Designing a nanobody against ParM

The target is chromosome segregation protein ParM from Alteromonadales: MRISKTQKDVLLVLYHILSKGVLRPIPSADLLAMINSSRDKALAASNFRVSCHTLADNGLIQLTRGSGLQLQWQLTQEGIKMTTPLYAAWINPLKT

The starting nanobody, numbered sequentially along its chain: EVQLVESGGGLVQAGGSLRLSCVASGIDIGDLVLAWYRQPPGNERDWVATILPGFTNYADSVKGRFTVSRDNAKNTLYLQMNSLEPEDTATYYCWDYYSNIWGQGTLVTVSS

In silico complex, binder last:
Amino acid sequence: MRISKTQKDVLLVLYHILSKGVLRPIPSADLLAMINSSRDKALAASNFRVSCHTLADNGLIQLTRGSGLQLQWQLTQEGIKMTTPLYAAWINPLKT
Amino acid sequence: EVQLVESGGGLVQAGGSLRLSCVASGIDIGDLVLAWYRQPPGNERDWVATILPGFTNYADSVKGRFTVSRDNAKNTLYLQMNSLEPEDTATYYCWDYYSNIWGQGTLVTVSS
Repeated sequence: MRISKTQKDVLLVLYHILSKGVLRPIPSADLLAMINSSRDKALAASNFRVSCHTLADNGLIQLTRGSGLQLQWQLTQEGIKMTTPLYAAWINPLKT
Repeated sequence: EVQLVESGGGLVQAGGSLRLSCVASGIDIGDLVLAWYRQPPGNERDWVATILPGFTNYADSVKGRFTVSRDNAKNTLYLQMNSLEPEDTATYYCWDYYSNIWGQGTLVTVSS
């Protein structure tokens, strides 16, 4: 399965916050802000939304609606499995 | 249906050790994401540790003292707590990311 740079960023950030004990699904606005905190050029909201929905269609993340019907995202079990090697490389780029 | 049952809590003196167990049923804990949380009396639930496939992370307050492990044959998540301090007094909960299910909790009291 081919994953774009934007899709990787979504997966990696979701994996990272999960590793830090975040229990709940993450609202779209918060997730986008976290991704953009480390980018030189901000990811456009439309591209972010398309990437999240594509990841969801592929079964890697799932959408829930929180209070006020805001969109929220979390990794699925398959998403965790796929992201684990990506995250390991991301935090330790000198190891394979 | 998924159930998580914590056990192993109790009264222990400061400096002591205790091992908590979380037995899962209805799921295999194999490559799941599991976590330990604790709720000190009168406070909110705090994250303690997370175990992911190939990776374990700890809160700074317990790093070096607590160790998470899993035993797939017994379908059990463990929390080994060493060098316990009165500040570790809390109800400890295990949590499964996939099912979003919590255990009932097990009380740990550390006396000075």

All structures and binding effects described here are computed rather than measured.

If we swap in the L32I+Y98L mutant, does the binder hold onto the target any differently?

Result: Not really; predicted binding is about the same, and the starting design remains the parent. In the binder's CDR3, Leu98 rests against target Gln77 as Tyr98 did, so this contact seems not to require a ring. In CDR1, Leu32 only grazes Gln77, and Ile32 has no consistent partner. Binder Pro53 gains a backbone hydrogen bond to target Tyr15 and contact with Thr84, without a net benefit.

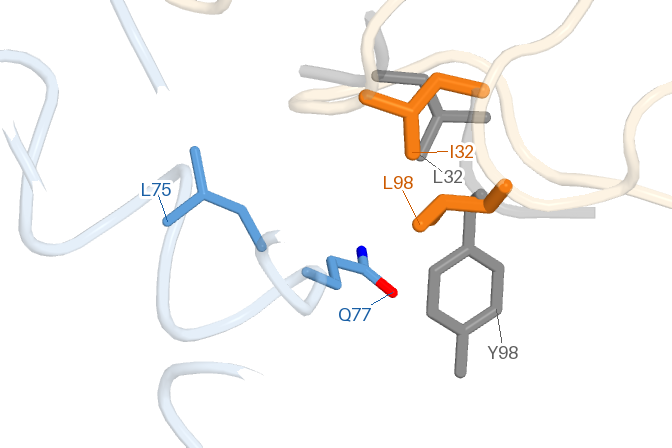
L32I+Y98L near target Leu75 and Gln77, with old side chains in gray, new ones in orange and target residues in blue. The close-ups each come from a single predicted structure, whose polar contacts are dashed; the text goes by what most predictions agree on, which may be fewer bonds.

Does L52Y sacrifice binding strength?

Result: Yes, predicted strength is sacrificed. Leu52, in the binder's CDR2, lies against Tyr15, Leu18 and Ser19 of a target helix. With tyrosine there, no reliable binding arrangement emerges. The larger, stiffer side chain may be hard to accommodate as this parent sits.

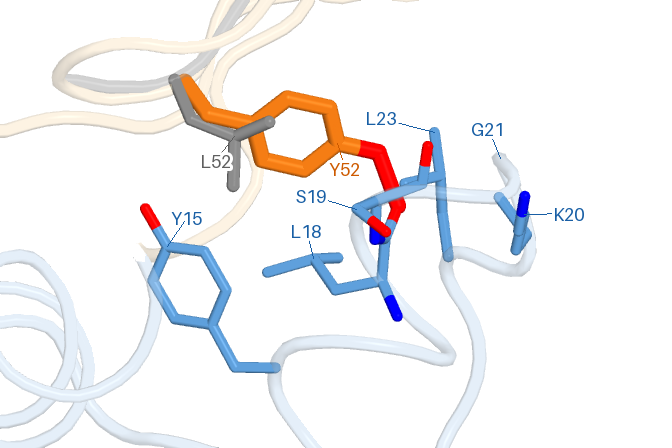
L52Y beside target Tyr15, Leu18, Ser19 and Gly21.

Good or bad for binding: L52W+W95M?

Result: Bad, by prediction. The mutant puts a bulky ring where binder Leu52 meets the target helix, and removes the CDR3 ring of Trp95 that covers target Leu23. Its placement is uncertain, and either crowding or lost hydrophobic cover could be responsible.

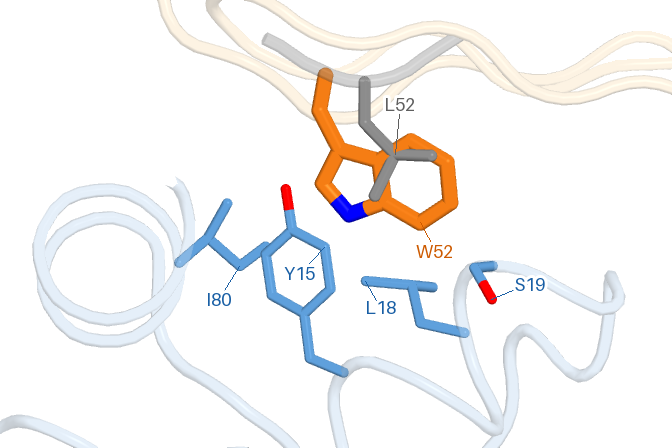
L52W near target Tyr15, Leu18, Ser19 and Ile80.

Would you expect W95K+Y97W to loosen this binder's hold on the target?

Result: Yes, the modelled hold loosens, with no dependable pose. In the parent's CDR3, Trp95 meets target Leu23, while Tyr97 lies against Leu18, Leu75 and Ile80 and hydrogen-bonds to the Leu75 backbone. A charged lysine and a wider ring could each disturb this nonpolar patch.

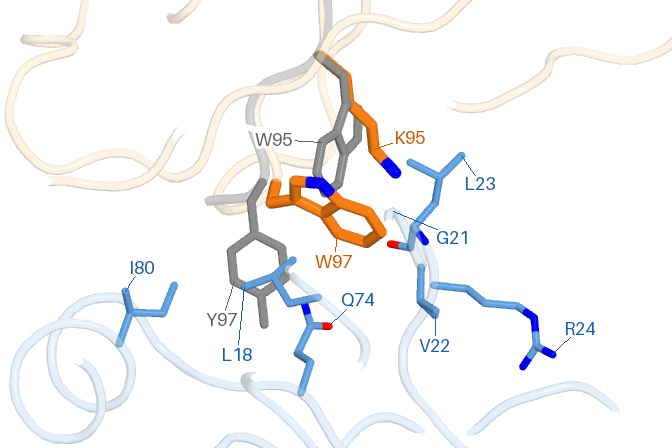
W95K+Y97W laid onto the parent's pose, near target Leu18, Leu23, Gln74 and Ile80.

What consequence does Y97W alone have for binding?

Result: Predicted binding becomes weaker, and the pose is again uncertain. This mutation is harmful even with binder Trp95 intact. Tryptophan remains aromatic, but it changes the ring's shape and lacks the hydroxyl, which probably spoils the fit around target Leu75.

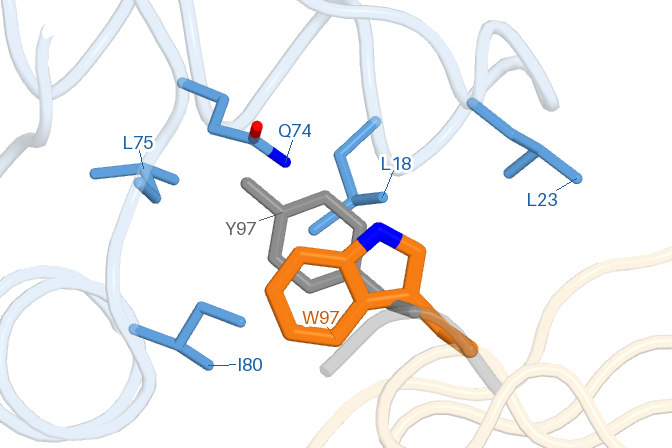
Y97W among target Leu18, Leu23, Leu75 and Ile80.

If we swap in V33L+L52K, does the binder hold on any differently?

Result: Yes, it is predicted to lose hold, and it cannot be placed reliably. Val33, in the binder's CDR1, nestles against target Leu18 and Ile80, and Leu52 also touches Leu18. Extra length at 33 or a charge at 52 might disrupt this hydrophobic cluster, but the pair does not tell us which.

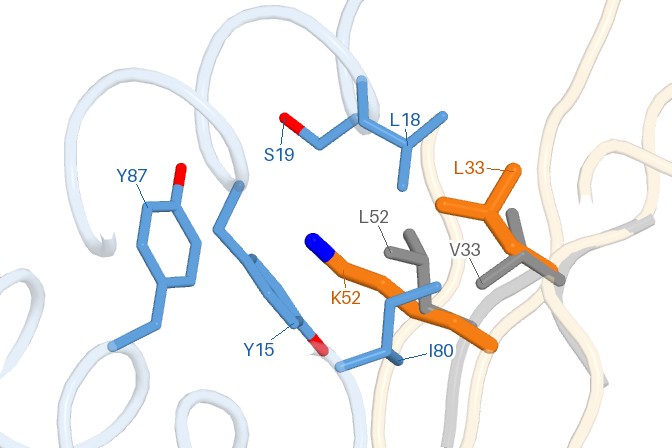
V33L+L52K laid onto the parent's pose, near target Tyr15, Leu18, Ser19 and Ile80.

Does T50N sacrifice binding strength?

Result: Yes, computed strength falls, and no trustworthy pose remains. Thr50, in the binder's CDR2, only brushes target Leu18, Ser19 and Gly21. Such light contacts do not explain the loss, though a longer, more polar amide may fit poorly there.

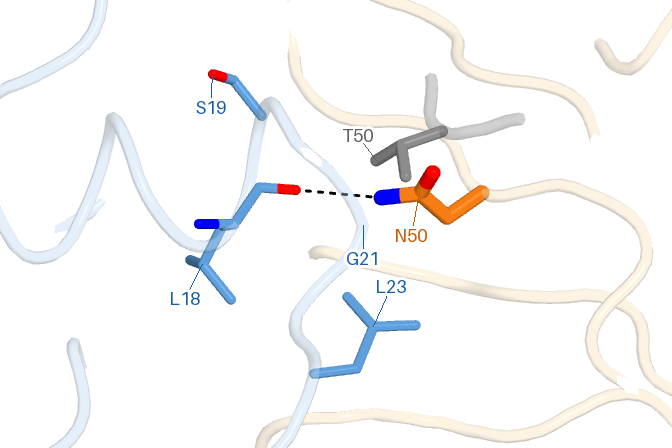
T50N near target Leu18, Ser19, Gly21 and Leu23.

Good or bad for binding: L32N+Y98V?

Result: Good, in the prediction, and this mutant becomes the parent. Binder Asn32 hydrogen-bonds to target Gln77, which leucine hardly reached, and the compact Val98 keeps the Gln77 contact of Tyr98. Pairing amide with amide is a plausible benefit, though neither mutation is tested alone.

Elsewhere, binder Phe55 gains contact with target Tyr15, and Tyr97 with Leu23. In the binder's framework, Tyr37 lets go of target Gly21, and Trp47 of Lys20.

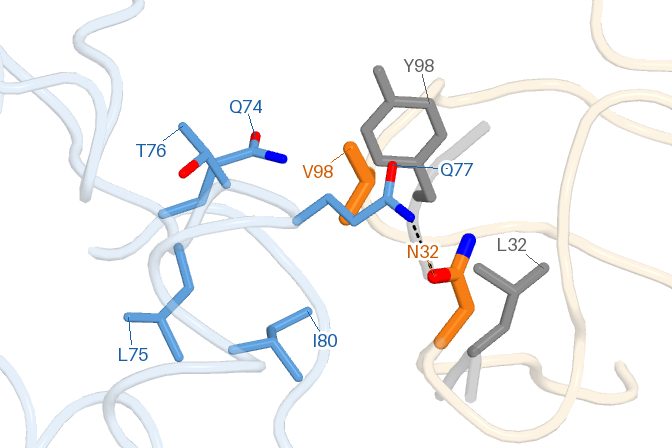
L32N+Y98V near target Thr76, Gln77 and Ile80.

Would you expect F55M+V98F to loosen the hold?

Result: No, the predicted hold is essentially unchanged, and the parent stays. Binder Phe98 spreads beyond target Gln77 to Thr76 and Ile80. In CDR2, Met55 keeps Phe55's contact with target Tyr87 but trades Tyr15 and Ile91 for Ser19. Binder Trp47 regains target Lys20, while Tyr97 loses Leu23. Gains and losses may cancel, or both positions may simply tolerate varied hydrophobic side chains.

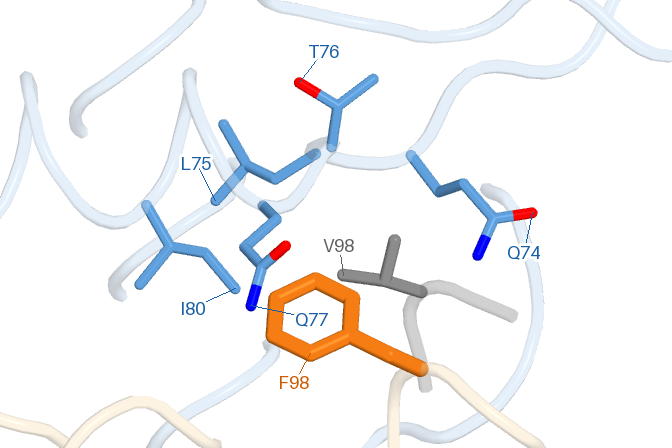
V98F beside target Thr76, Gln77 and Ile80.

What consequence does L52Y have in the parent carrying L32N+Y98V?

Result: Predicted binding becomes much stronger, and L52Y is carried forward. Binder Tyr52 keeps leucine's contacts with target Leu18 and Ser19, gives up Tyr15, and adds a hydrogen bond to the Leu18 backbone. Backbone carbonyls near the end of a helix often have room for a donor such as the tyrosine hydroxyl.

The binder's CDR1 contacts change too. The backbones of Asp28 and Gly30 hydrogen-bond to target Gln77 in place of Asn32, and Asp31 meets target Lys81. Binder Val33 loses target Ile80, and Tyr37 loses Leu23. Since the same mutation hurt the starting design, its value evidently depends on the residues at binder positions 32 and 98, perhaps through how the binder sits.

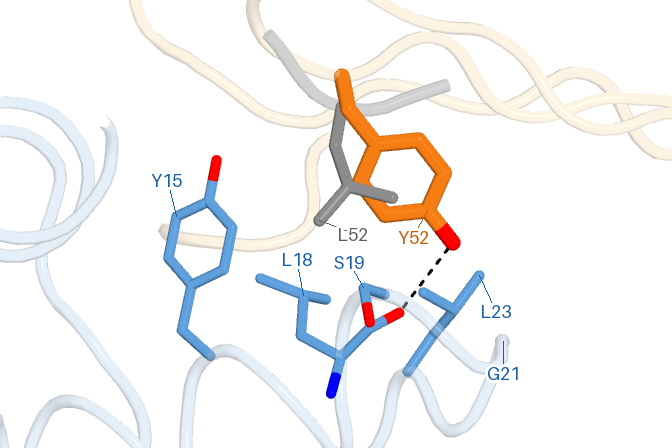
L52Y beside target Tyr15, Leu18, Ser19 and Gly21.

If we swap in Y97L, does the binder hold on any differently?

Result: Yes, its predicted hold is far weaker, with no convincing pose. In this parent, Tyr97 touches target Leu18, Leu23, Gln74 and Ile80, and its backbone hydrogen-bonds to Gln74. Leucine is hydrophobic but probably too short to span that surface.

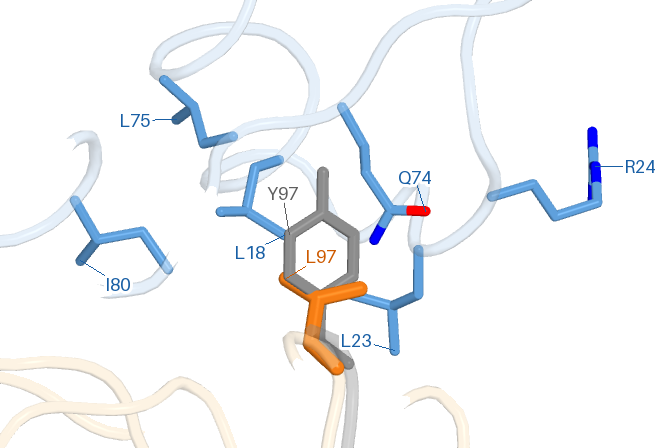
Y97L laid onto the parent's pose, among target Leu18, Leu23, Gln74 and Ile80.

Does D31N+Y52L sacrifice binding strength?

Result: Yes, a great deal of predicted strength is lost, and the pose shifts. Binder Leu52 returns to target Tyr15 but cannot make tyrosine's hydrogen bond to Leu18. The neutral Asn31 leaves target Lys81 and merely skims Gln77.

Binder Asp28 and Gly30 lose their bonds to target Gln77, while older contacts return, including binder Asn32 with Gln77 and Val33 with Ile80. This largely undoes the changes seen with L52Y, so the reversion probably explains much of the loss, although removing the charge at 31 may contribute.

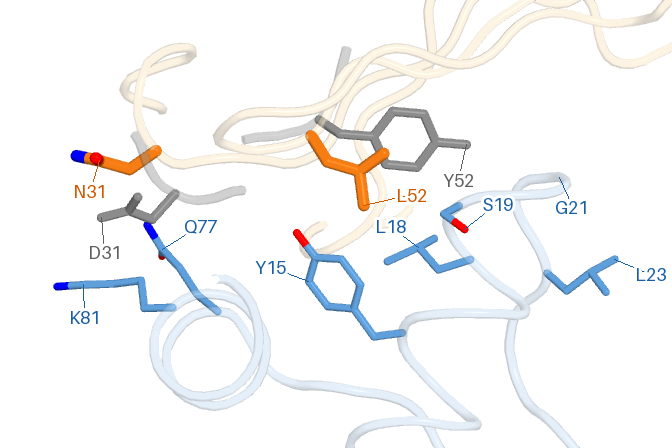
D31N+Y52L near target Leu18, Ser19, Gln77 and Lys81.

Good or bad for binding: G30A+Y52R?

Result: Very bad, as modelled, and the pose is unresolved. The mutations alter binder residues that hydrogen-bond to target Gln77 and Leu18. Alanine may restrict a backbone shape that Gly30 allows, and a flexible, charged arginine may be a poor substitute for the Tyr52 ring. Their effects cannot be separated.

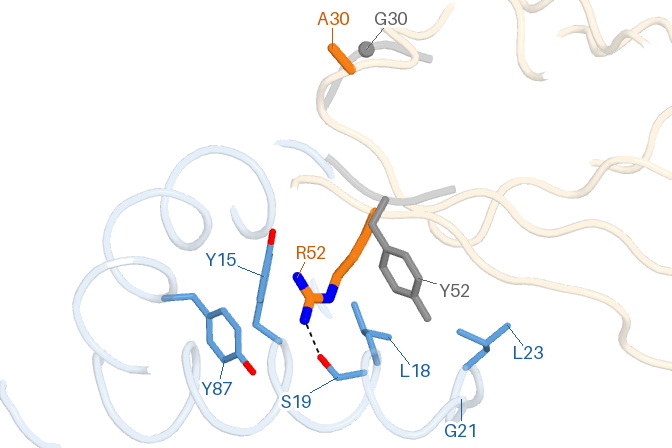
G30A+Y52R, with target Tyr15, Leu18, Ser19 and Gly21 drawn.

Would you expect V33T to loosen the hold?

Result: Yes, the computed hold loosens sharply, leaving no reliable pose. Binder Val33 sits against target Leu18. Threonine has nearly the same shape but replaces a methyl with a hydroxyl, which suggests that this spot needs to stay nonpolar.

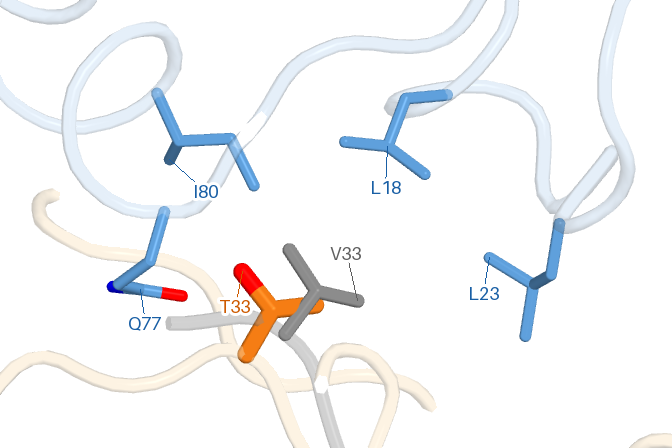
V33T near target Leu18, Leu23 and Ile80.

What consequence does G30R+Y97D have for binding?

Result: Predicted binding becomes much weaker, and the binder's position is uncertain. Asp97 puts a short, charged group where the binder's tyrosine covered target Leu18, Leu23 and Ile80. Given the other losses at 97, that could suffice, but Arg30 may also disturb the CDR1 backbone beside target Gln77.

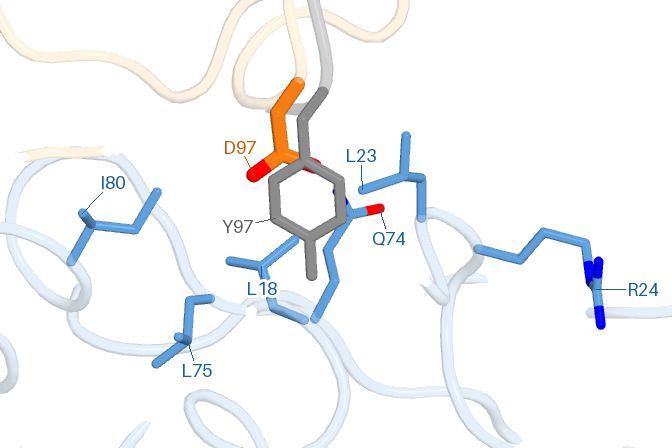
Y97D laid onto the parent's pose, among target Leu18, Leu23, Leu75 and Ile80.

If we swap in G54V+N100Q, does the binder hold on any differently?

Result: Yes, it is predicted to hold on better, and this mutant becomes the parent. Neither original residue has a steady target contact. In the binder's CDR2, Val54 now supplies a side chain that meets target Thr84. In CDR3, Gln100, a methylene longer than asparagine, hydrogen-bonds to the target's Leu23 backbone and rests on Pro25.

Binder Tyr97 also recovers its packing and hydrogen bond with target Leu75, while Val98 gains a backbone bond to Gln74 and leaves Thr76. Both mutations extend the interface, and the gain cannot be assigned to either alone.

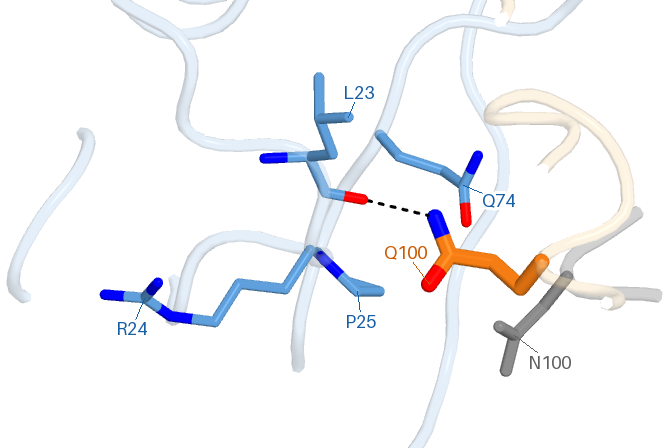
N100Q beside target Leu23, Arg24 and Pro25.

Does Y97H sacrifice binding strength?

Result: Yes, predicted strength drops steeply, and no credible pose is found. Histidine offers a ring and can hydrogen-bond, but it is smaller and more polar than the binder's Tyr97. It probably cannot both cover target Leu18, Leu23 and Ile80 and reach the Leu75 backbone.

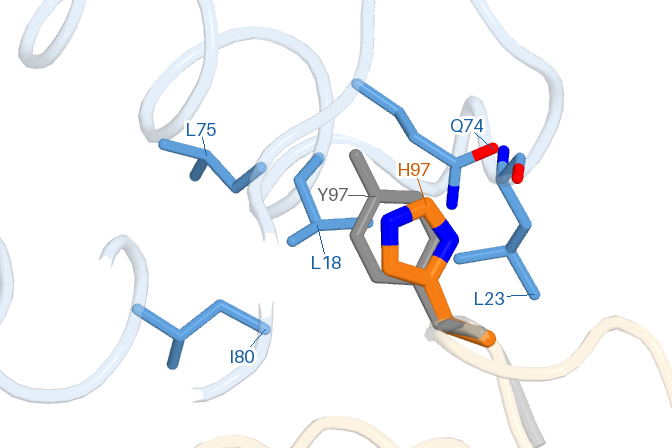
Y97H among target Leu18, Leu23, Leu75 and Ile80.

Good or bad for binding: V98N?

Result: Very bad, by prediction, with the pose left in doubt. Binder Val98 leans on target Gln77, and its backbone hydrogen-bonds to Gln62 and Gln74. Asparagine could in principle keep those bonds, so the contacts alone do not explain the loss. Tyrosine, leucine and phenylalanine are all tolerated here in earlier backgrounds, suggesting that a small polar side chain packs poorly or alters the loop.

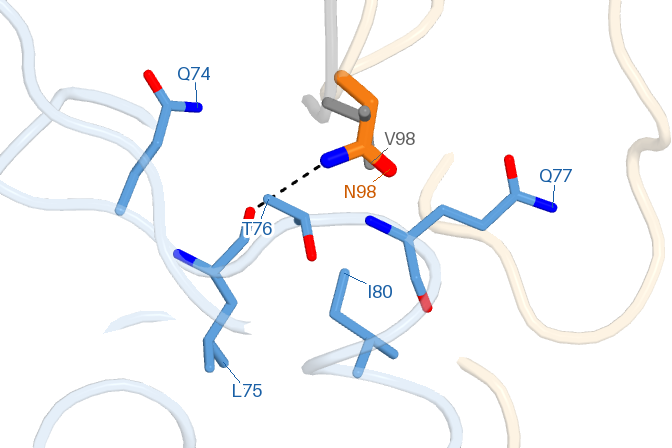
V98N near target Gln74, Thr76, Gln77 and Ile80.

The best design overall carries L32N+L52Y+G54V+Y98V+N100Q. It has a confidently modelled interface and is predicted to bind far better than the starting design.

Its sequence is: EVQLVESGGGLVQAGGSLRLSCVASGIDIGDNVLAWYRQPPGNERDWVATIYPVFTNYADSVKGRFTVSRDNAKNTLYLQMNSLEPEDTATYYCWDYVSQIWGQGTLVTVSS

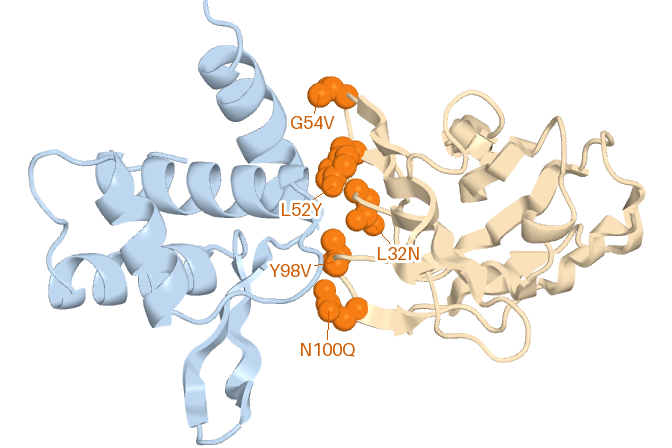
The final complex, with the target in pale blue, the binder in pale orange and side chains that differ from the start as orange spheres.

What, then, does this target want from a binder? The predictions favor hydrophobic cover over target Leu18, Leu23 and Ile80, together with hydrogen bonds to the nearby target backbone. Binder Tyr97 provides both, and every replacement tried fares worse. Nonpolar Val33 on target Leu18 is also favored, with Thr50 and Trp95 retained against Leu23. At binder position 52, tyrosine is preferred once Asn32 and Val98 are present, and in the final design it bonds to the backbones of target Leu18, Ser19 and Gly21.

Around this core, the predictions favor a hydrophobic residue at binder position 98, and Val54 together with Gln100 to reach target Thr84, Leu23 and Pro25. They also support keeping the binder's Asp28, Gly30 and Asp31 against target Gln77 and Lys81, though none is tested alone. They disfavor threonine at 33, asparagine at 50 or 98, and any change at 97, and every mutant with a new charge in the core is predicted to bind worse. A mutation that fails in one parent can still be worth retrying after other parts of the interface change.